User: A nanobody covers a patch of strands and loops on its target, a DUF1637 domain-containing protein from Bacillota.

Target, possibly a single domain: MLGIVKNEIGPIFEGENYKVVKKSASKGDNIPVHNHPGEDIIFSLIKGNVMVHLNEREDYNLRQGDVLNFNGENTISIDFIEDSEIVIVLVKNK

Starting nanobody: QVQLQESGGGLVQPGGSLRLSCAASGTDIRYYLLGWYRQAPGKERELVASIPPDGNTNYAESVEGRFTISRDNVKNTLYLQMNSLKPEDTAMYYCRDIIFDSWGQGTQVTVSS

Folding the sequences together gives this model.
């Protein structure tokens, strides 16, 4: 088979230089401040509404279909404004 | 794949202390957002404390000043020091890799006289 389709919650793909995780969260949940040293982050909002805080100073209100890219040396925290599903791709850089 | 194993739970009187341990294998925990969650009977799991790679810890309001999350990167182990325990701290306690959704099996903490 040339491709693999996955939609389950949790880690879904892991290659040599990347990881893909799908997360589901309820309204009012949060992911506390953290970073991903050595990785570029691609954050896709599949469903719902979230507020992303980068370096505790830049705020990004994401809605369905939005994709956010940032360098993982920056910190991130996430507030779930609605029940949401997200896909996070973590790609090694250097 | 991270595998997580909690230990250190038990029965303790109000005002007592316990130290929970979470041994991790399969990866180096210093690069991960780790946390302790708890679930009391009839309630949902709730975040108690978290520690990100830079060490800037976070706590639930109900435990702040009483609980301390820490990690030993050499032993690849996460800790929760619980002081001044109260009956409402009675719960099953779980460690979690918050981003990748790996959970331990849990360890029971019971605070009663």
């Amino acid at each position: 088979m040339l491709g693999i389709v996955k939609n389950e919650i949790g880690p879904i793909f892991e290659g040599e230089n990347y990881k893909v995780v799908k997360k589901s969260a309820s309204k009012g949940d949060n992911i506390p401040v953290h970073n991903h040293p050595g990785e570029d982050i691609i954050f896709s909002l599949i469903k719902g509404n979230v507020m992303v805080h980068l370096n505790e100073r830049e705020d990004y209100n994401l809605r369905q279909g939005d994709v956010l890219n940032f360098n993982g040396e920056n910190t991130i925290s996430i507030d779930f404004i609605e029940d949401s599903e997200i896909v996070i791709v973590l790609v090694k850089n250097k | 794949q991270v595998q997580l194993q909690e230990s250190g739970g038990g029965l303790v009187q109000p005002g007592g202390s316990l130290r929970l341990s979470c041994a991790a294998s399969g990866t180096d925990i210093r690069y991960y957002l780790l946390g302790w969650y708890r679930q009391a009977p009839g309630k949902e799991r709730e975040l108690v404390a978290s520690i990100p790679p830079d060490g800037n810890t976070n706590y639930a309001e109900s435990v702040e000043g009483r609980f301390t999350i820490s990690r030993d990167n050499v032993k690849n182990t996460l800790y929760l020091q619980m002081n001044s325990l109260k009956p409402e701290d009675t719960a099953m306690y779980y460690c979690r890799d918050i981003i990748f959704d790996s959970w331990g099996q849990g360890t029971q903490v019971t605070v009663s006289s």

What holds them together?

Model: With both chains numbered sequentially, the nanobody's CDR3 lies along the target strand bearing Lys19, Val21 and Lys23, while CDR1 and CDR2 meet the target loop containing Pro32 and His34. All structures and outcomes here come from computation, not experiment.

User: Each mutant is compared with the template, the best design so far. What about arginine in place of Tyr31, a CDR1 residue with no stable target contact?

Model: It outperforms the starting design in silico and becomes the template. Arg31 only grazes the target's Pro37 and Glu39, while the binder's Ile99 gains contact with target Ile31. A positive charge near Glu39 may help.

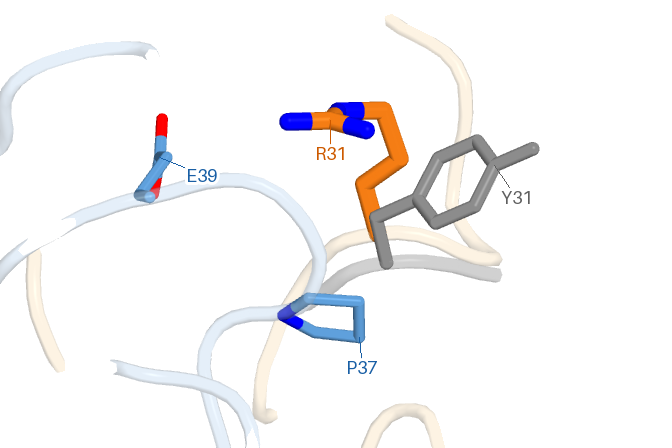
Arginine in place of Tyr31 near target Pro37 and Glu39, with the old side chain gray, the new one orange and target residues blue. Throughout, dashed lines are the polar contacts of just the one model drawn; the text goes by what most predictions agree on, which may be fewer bonds.

User: How about arginine in place of Asn56 in CDR2, with tyrosine in place of Ser102 in CDR3? Neither original holds onto the target.

Model: The pair outperforms the template in silico, and both are kept. Arg56 forms a salt bridge with the target's Glu56, and Tyr102 rests against its Pro11. The longer side chains seem to reach unused surface, though either could supply the gain.

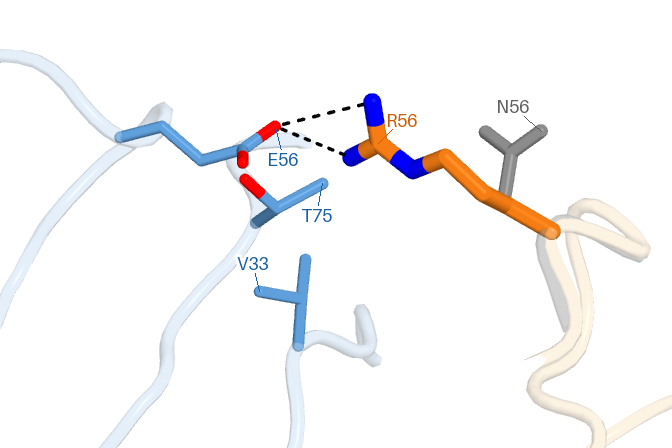
Arginine in place of Asn56, with target Val33, Glu56 and Thr75.

User: And serine in place of Pro53, with threonine in place of Arg56? These CDR2 residues touch target Pro37 and Glu56, respectively.

Model: This mutant underperforms badly in silico. Ser53 hydrogen-bonds to target Asn35, including its backbone, but Thr56 finds no partner and the binder's Ile99 leaves target Ile31. The new bonds apparently cannot repay the lost salt bridge and packing.

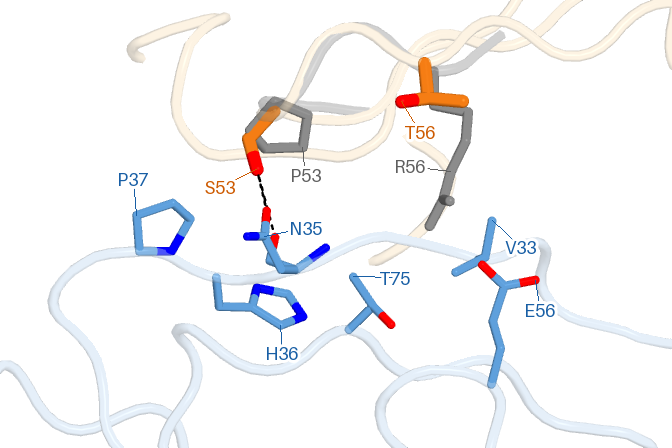
Serine in place of Pro53 and threonine in place of Arg56, with target Asn35, Pro37 and Glu56.

User: The binder's Tyr32 hydrogen-bonds to target Lys19, and Tyr102 touches target Pro11. What of phenylalanine in place of Tyr32 and serine in place of Tyr102?

Model: In silico, it underperforms. Neither replacement keeps a stable contact, and Ile99 again loses target Ile31. Phenylalanine lacks the hydroxyl and serine the ring, so either loss could matter.

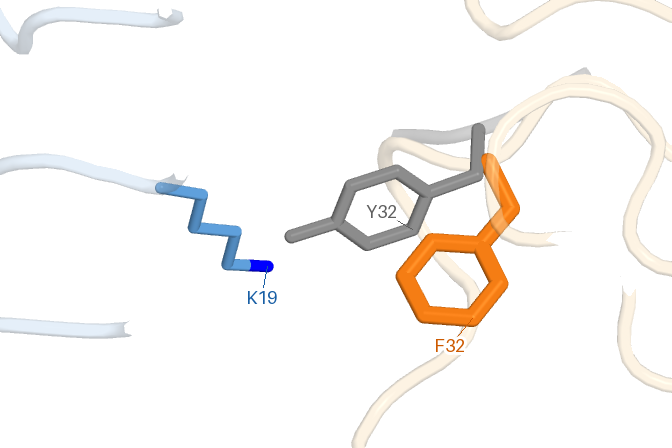
Phenylalanine in place of Tyr32, with target Lys19.

User: What if the only swap is lysine in place of Tyr32, the partner of target Lys19?

Model: It comes out about level in silico, and the template stays. Lys32 puts a like charge beside target Lys19 with no evident penalty, suggesting that the hydrogen bond contributes little.

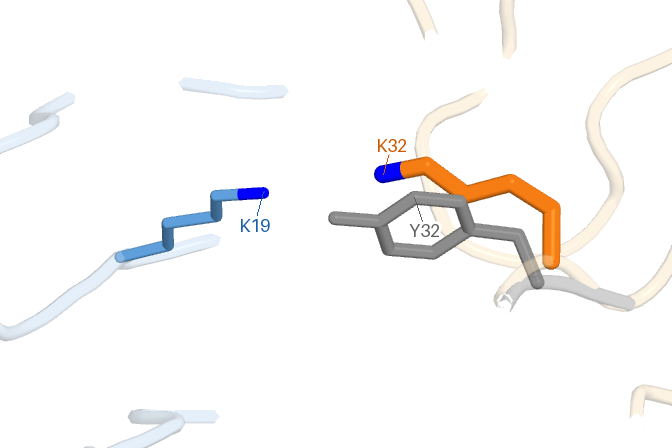
Lysine in place of Tyr32, with target Lys19.

User: And serine in place of Tyr102 alone, at the contact with target Pro11?

Model: That underperforms the template in silico. Ser102 makes no lasting contact, which points to the value of an aromatic face against proline. This swap could also explain the earlier double mutant's decline.

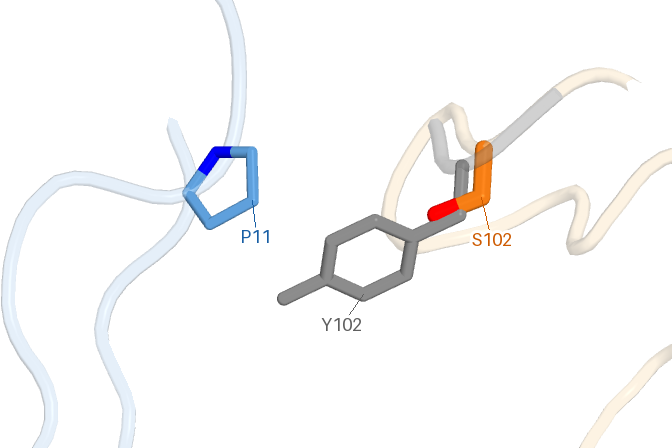
Serine in place of Tyr102, with target Pro11.

User: In CDR2, Pro52 touches target His34; in CDR3, Ile98 makes a backbone hydrogen bond to target Lys23. What about alanine in place of Pro52 and methionine in place of Ile98?

Model: Together they outperform the template in silico and are carried forward. Both contacts survive, and Met98 adds target Pro32. The binder's Asp54 and Arg56 pick up target Asn35 and Val33, while its Leu33 and Ile99 lose target Pro32 and Ile31, and Arg31 nears the like-charged target Lys19. Flexible methionine may fit better, but the credit cannot be divided here.

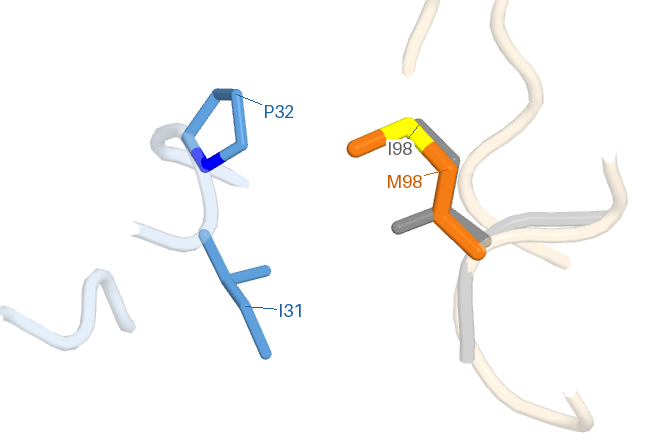
Methionine in place of Ile98, with target Ile31 and Pro32.

User: Suppose we put leucine in place of Tyr32 and leucine in place of Asp101. The tyrosine bonds to target Lys19, and the CDR3 aspartate forms a salt bridge with target Lys23.

Model: The mutant underperforms severely in silico, with no reliable binding arrangement predicted. Since position 32 tolerated lysine, the lost aspartate is the likelier cause, though that is an inference.

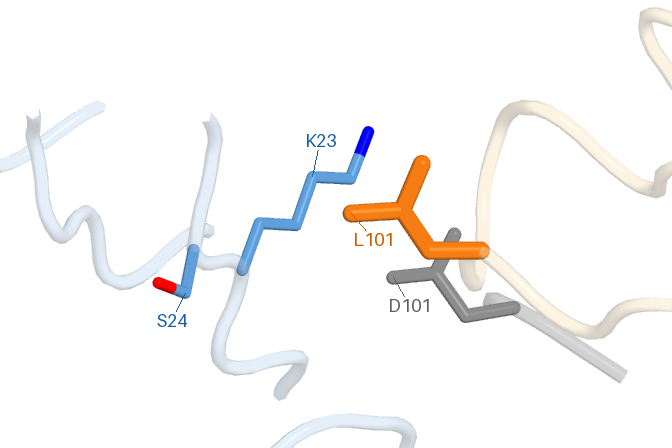
Leucine in place of Asp101, with target Lys23 and Ser24.

User: What does proline in place of Leu33 do? That CDR1 leucine lies against target His34.

Model: It outperforms in silico, giving a new template. Pro33 touches both Pro32 and His34 of the target, and the nanobody shifts. Its Tyr32 trades target Lys19 for His36, and its Pro53 reaches target His34. Arg31 loses a salt bridge with target Glu39 but escapes Lys19. The compact, rigid ring probably lets CDR1 settle better against this loop.

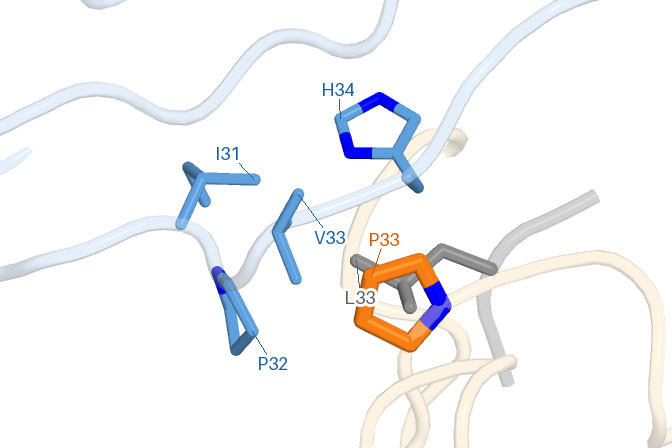
Proline in place of Leu33, with target Pro32 and His34.

User: Ile99 in CDR3 touches target His34 and makes a backbone hydrogen bond to target Lys23. How does alanine in place of Ile99 fare?

Model: The alanine mutant outperforms in silico and takes over as template. It keeps the backbone bond and gives up His34, while the neighboring Phe100 gains target His36. Removing bulk seems to make room for that ring.

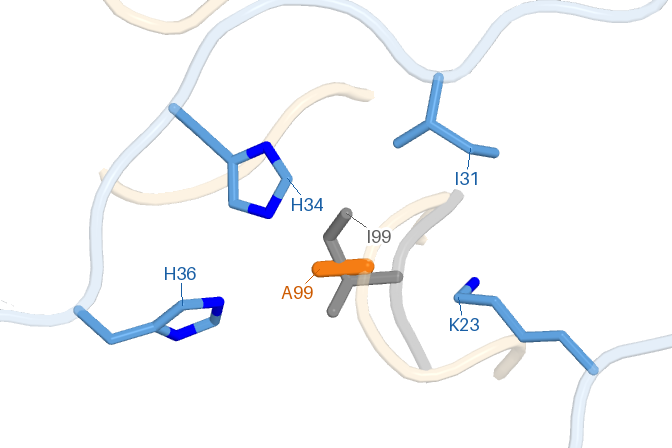
Alanine in place of Ile99, with target Lys23, His34 and His36.

User: Take leucine in place of Pro33 and valine in place of Ala99. The proline contacts target Pro32 and His34, and the alanine bonds to target Lys23.

Model: In silico, this underperforms by a wide margin. Leu33 keeps only His34, and the nanobody shifts, restoring its links to target Glu39 and Lys19 but losing Pro53's contact with His34. Val99 touches target His36, while the binder's Tyr32 and Phe100 lose it. Added bulk at either position may disturb the fit.

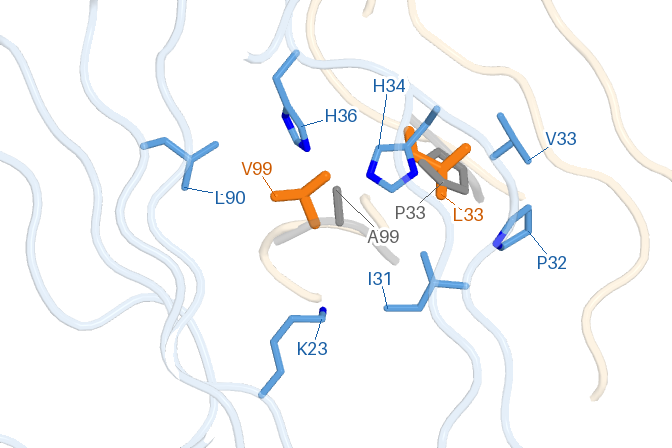
Leucine in place of Pro33 and valine in place of Ala99, with target Lys23, Pro32, His34 and His36.

User: In CDR3, Arg96 sits near the like-charged target Lys23, which pairs with the binder's Asp101. What about isoleucine in place of Arg96 and asparagine in place of Asp101?

Model: They underperform heavily in silico. Ile96 makes no stable contact, Asn101 offers Lys23 only a neutral hydrogen bond, and Met98 gains target Ile31. The salt bridge may be worth more than relief from repulsion, although Arg96 might also support its own loop.

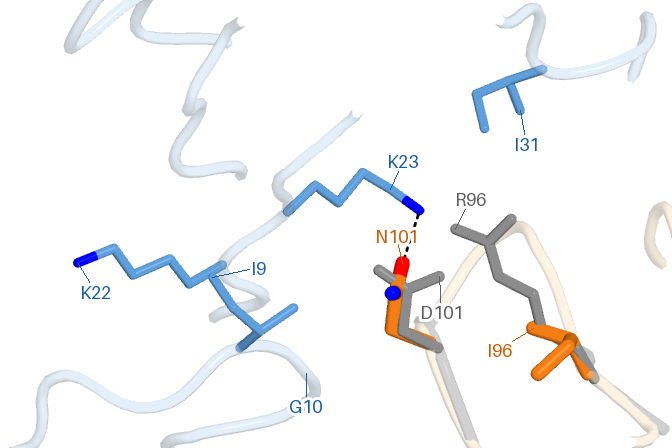
Isoleucine in place of Arg96 and asparagine in place of Asp101, with target Lys22, Lys23 and Ile31.

User: And asparagine in place of Arg56, the partner of target Glu56, with leucine in place of Ala99, whose backbone holds target Lys23?

Model: The mutant underperforms sharply in silico. The salt bridge disappears, and although Leu99 reaches target His34 and Arg31 bonds to target Asn35's backbone, Phe100 loses target His36 and Leu90. Crowding and the missing charge are both plausible causes.

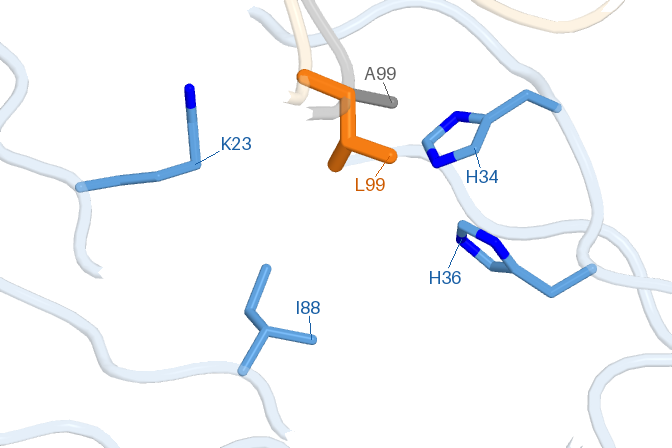
Leucine in place of Ala99, with target Lys23, His34 and His36.

User: The binder's Pro53 now rests on target His34. What happens with threonine in place of Pro53?

Model: Threonine underperforms proline in silico. It keeps His34 and adds a hydrogen bond to target Val33's backbone, while Met98 gains target Ile31. These contacts don't explain the decline; proline may help shape CDR2.

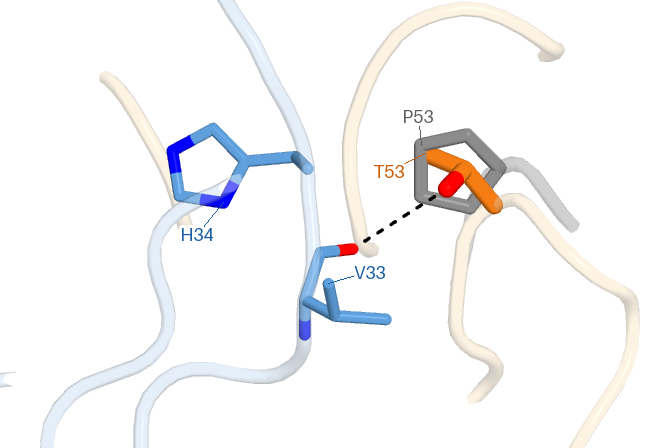
Threonine in place of Pro53, with target Val33 and His34.

User: Consider asparagine in place of Arg56 with tyrosine in place of Met98. The arginine pairs with target Glu56, and the methionine contacts target Lys23 and Pro32.

Model: The combination greatly underperforms in silico. Tyr98 keeps both contacts and adds target Ile31, and Arg31 picks up target Asn35 and Pro37, but Asn56 has no partner. Every mutant giving up Arg56 has fallen far, implicating the salt bridge, although each carried another swap.

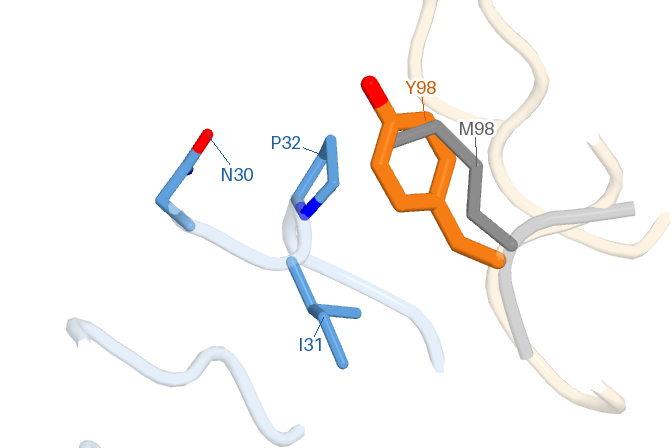
Tyrosine in place of Met98, with target Asn30, Ile31 and Pro32.

User: What about just isoleucine in place of Met98, beside target Lys23 and Pro32?

Model: This reversal underperforms in silico. Ile98 retains both contacts and adds target Ile31, so lost contacts are not the explanation. Methionine's unbranched chain may simply fit with less strain.

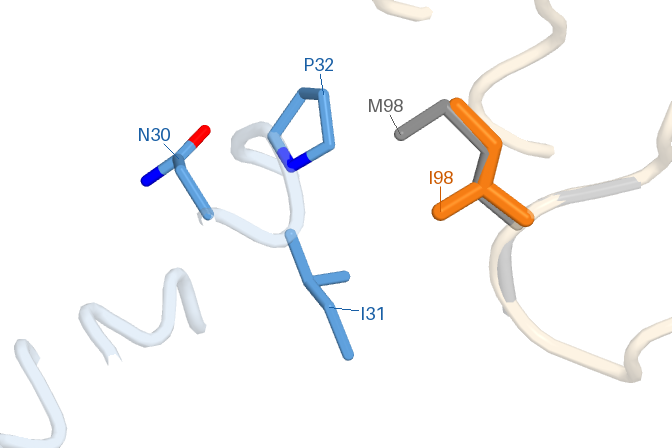
Isoleucine in place of Met98, with target Asn30, Ile31 and Pro32.

User: How about leucine in place of Pro33 and tryptophan in place of Phe100? The proline touches target Pro32 and His34; the phenylalanine touches target Lys19, Val21, His36 and Leu90.

Model: In silico, the mutant underperforms drastically. The nanobody shifts, Leu33 keeps only His34, and Trp100 lies against target Pro11, Glu14 and Lys19. Tyr32 and Arg31 gain polar contacts, but Pro53 and Met98 lose their packing on the target loop. Tryptophan may be too large, though Leu33 alone could shift the binder.

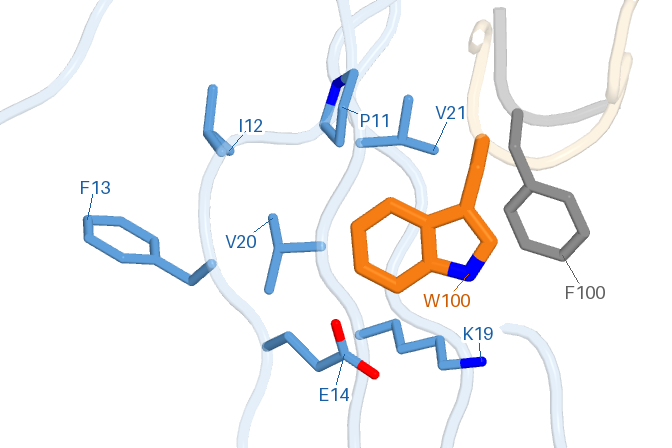
Tryptophan in place of Phe100, with target Pro11, Glu14, Lys19 and Val21.

User: Arg31 brushes target His34, Asn35 and Pro37, and Ser50 in CDR2 brushes target Pro32. What of phenylalanine in place of Arg31 and valine in place of Ser50?

Model: The pair underperforms in silico. Val50 packs against Pro32 and Met98 gains target Ile31, while Phe31 only skims His34 and Asn35. The contacts give no clear cause, though arginine also beat an aromatic ring at position 31 earlier.

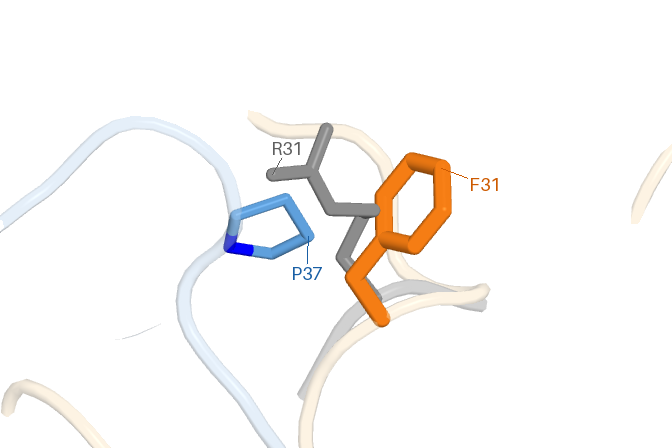
Phenylalanine in place of Arg31, with target Pro37.

User: And tyrosine in place of Pro33, against target Pro32 and His34?

Model: It underperforms markedly in silico, and no dependable docking emerges. A large ring probably cannot fit where proline sits, consistent with proline's advantage over leucine.

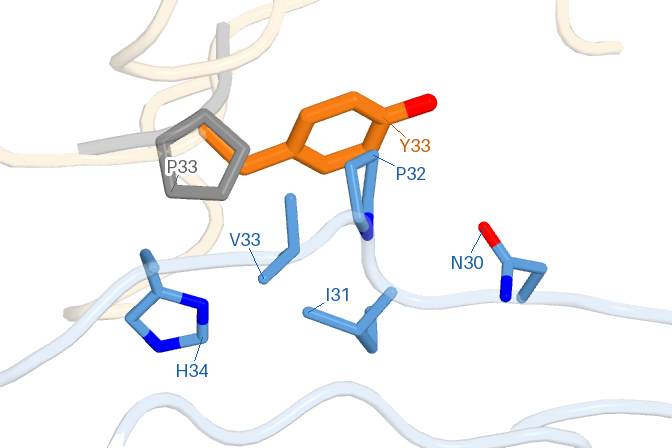
Tyrosine in place of Pro33, overlaid on the template's pose, with target Pro32, Val33 and His34.

User: Which design is best overall?

Model: The template carrying Arg31, Pro33, Ala52, Arg56, Met98, Ala99 and Tyr102. It far outperforms the starting nanobody in silico, with a confidently predicted interface.

Its sequence: QVQLQESGGGLVQPGGSLRLSCAASGTDIRRYPLGWYRQAPGKERELVASIAPDGRTNYAESVEGRFTISRDNVKNTLYLQMNSLKPEDTAMYYCRDMAFDYWGQGTQVTVSS

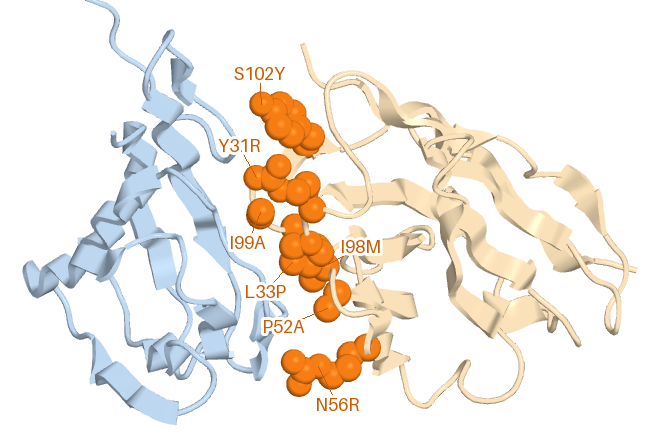
The final complex, with the target pale blue, the binder pale orange and side chains that differ from the start as orange spheres.

User: So what does this target want from a binder?

Model: The predictions favor a CDR3 that holds target Lys23 through backbone bonds at 98 and 99 and a negative charge at 101. They favor flexible methionine at 98, small alanine at 99, phenylalanine at 100 against target Lys19, Val21, His36 and Leu90, and tyrosine at 102 against target Pro11. The target's Pro32 and His34 suit compact rings, supplied by binder prolines at 33 and 53. Arginine is favored at 31 and at 56, where it pairs with target Glu56, although the evidence for Arg56 and Asp101 comes only from paired swaps.

The predictions argue against bulk at 33 or 99, removing the charge at 56 or 101, and trading Pro53 for a polar side chain just to gain a hydrogen bond.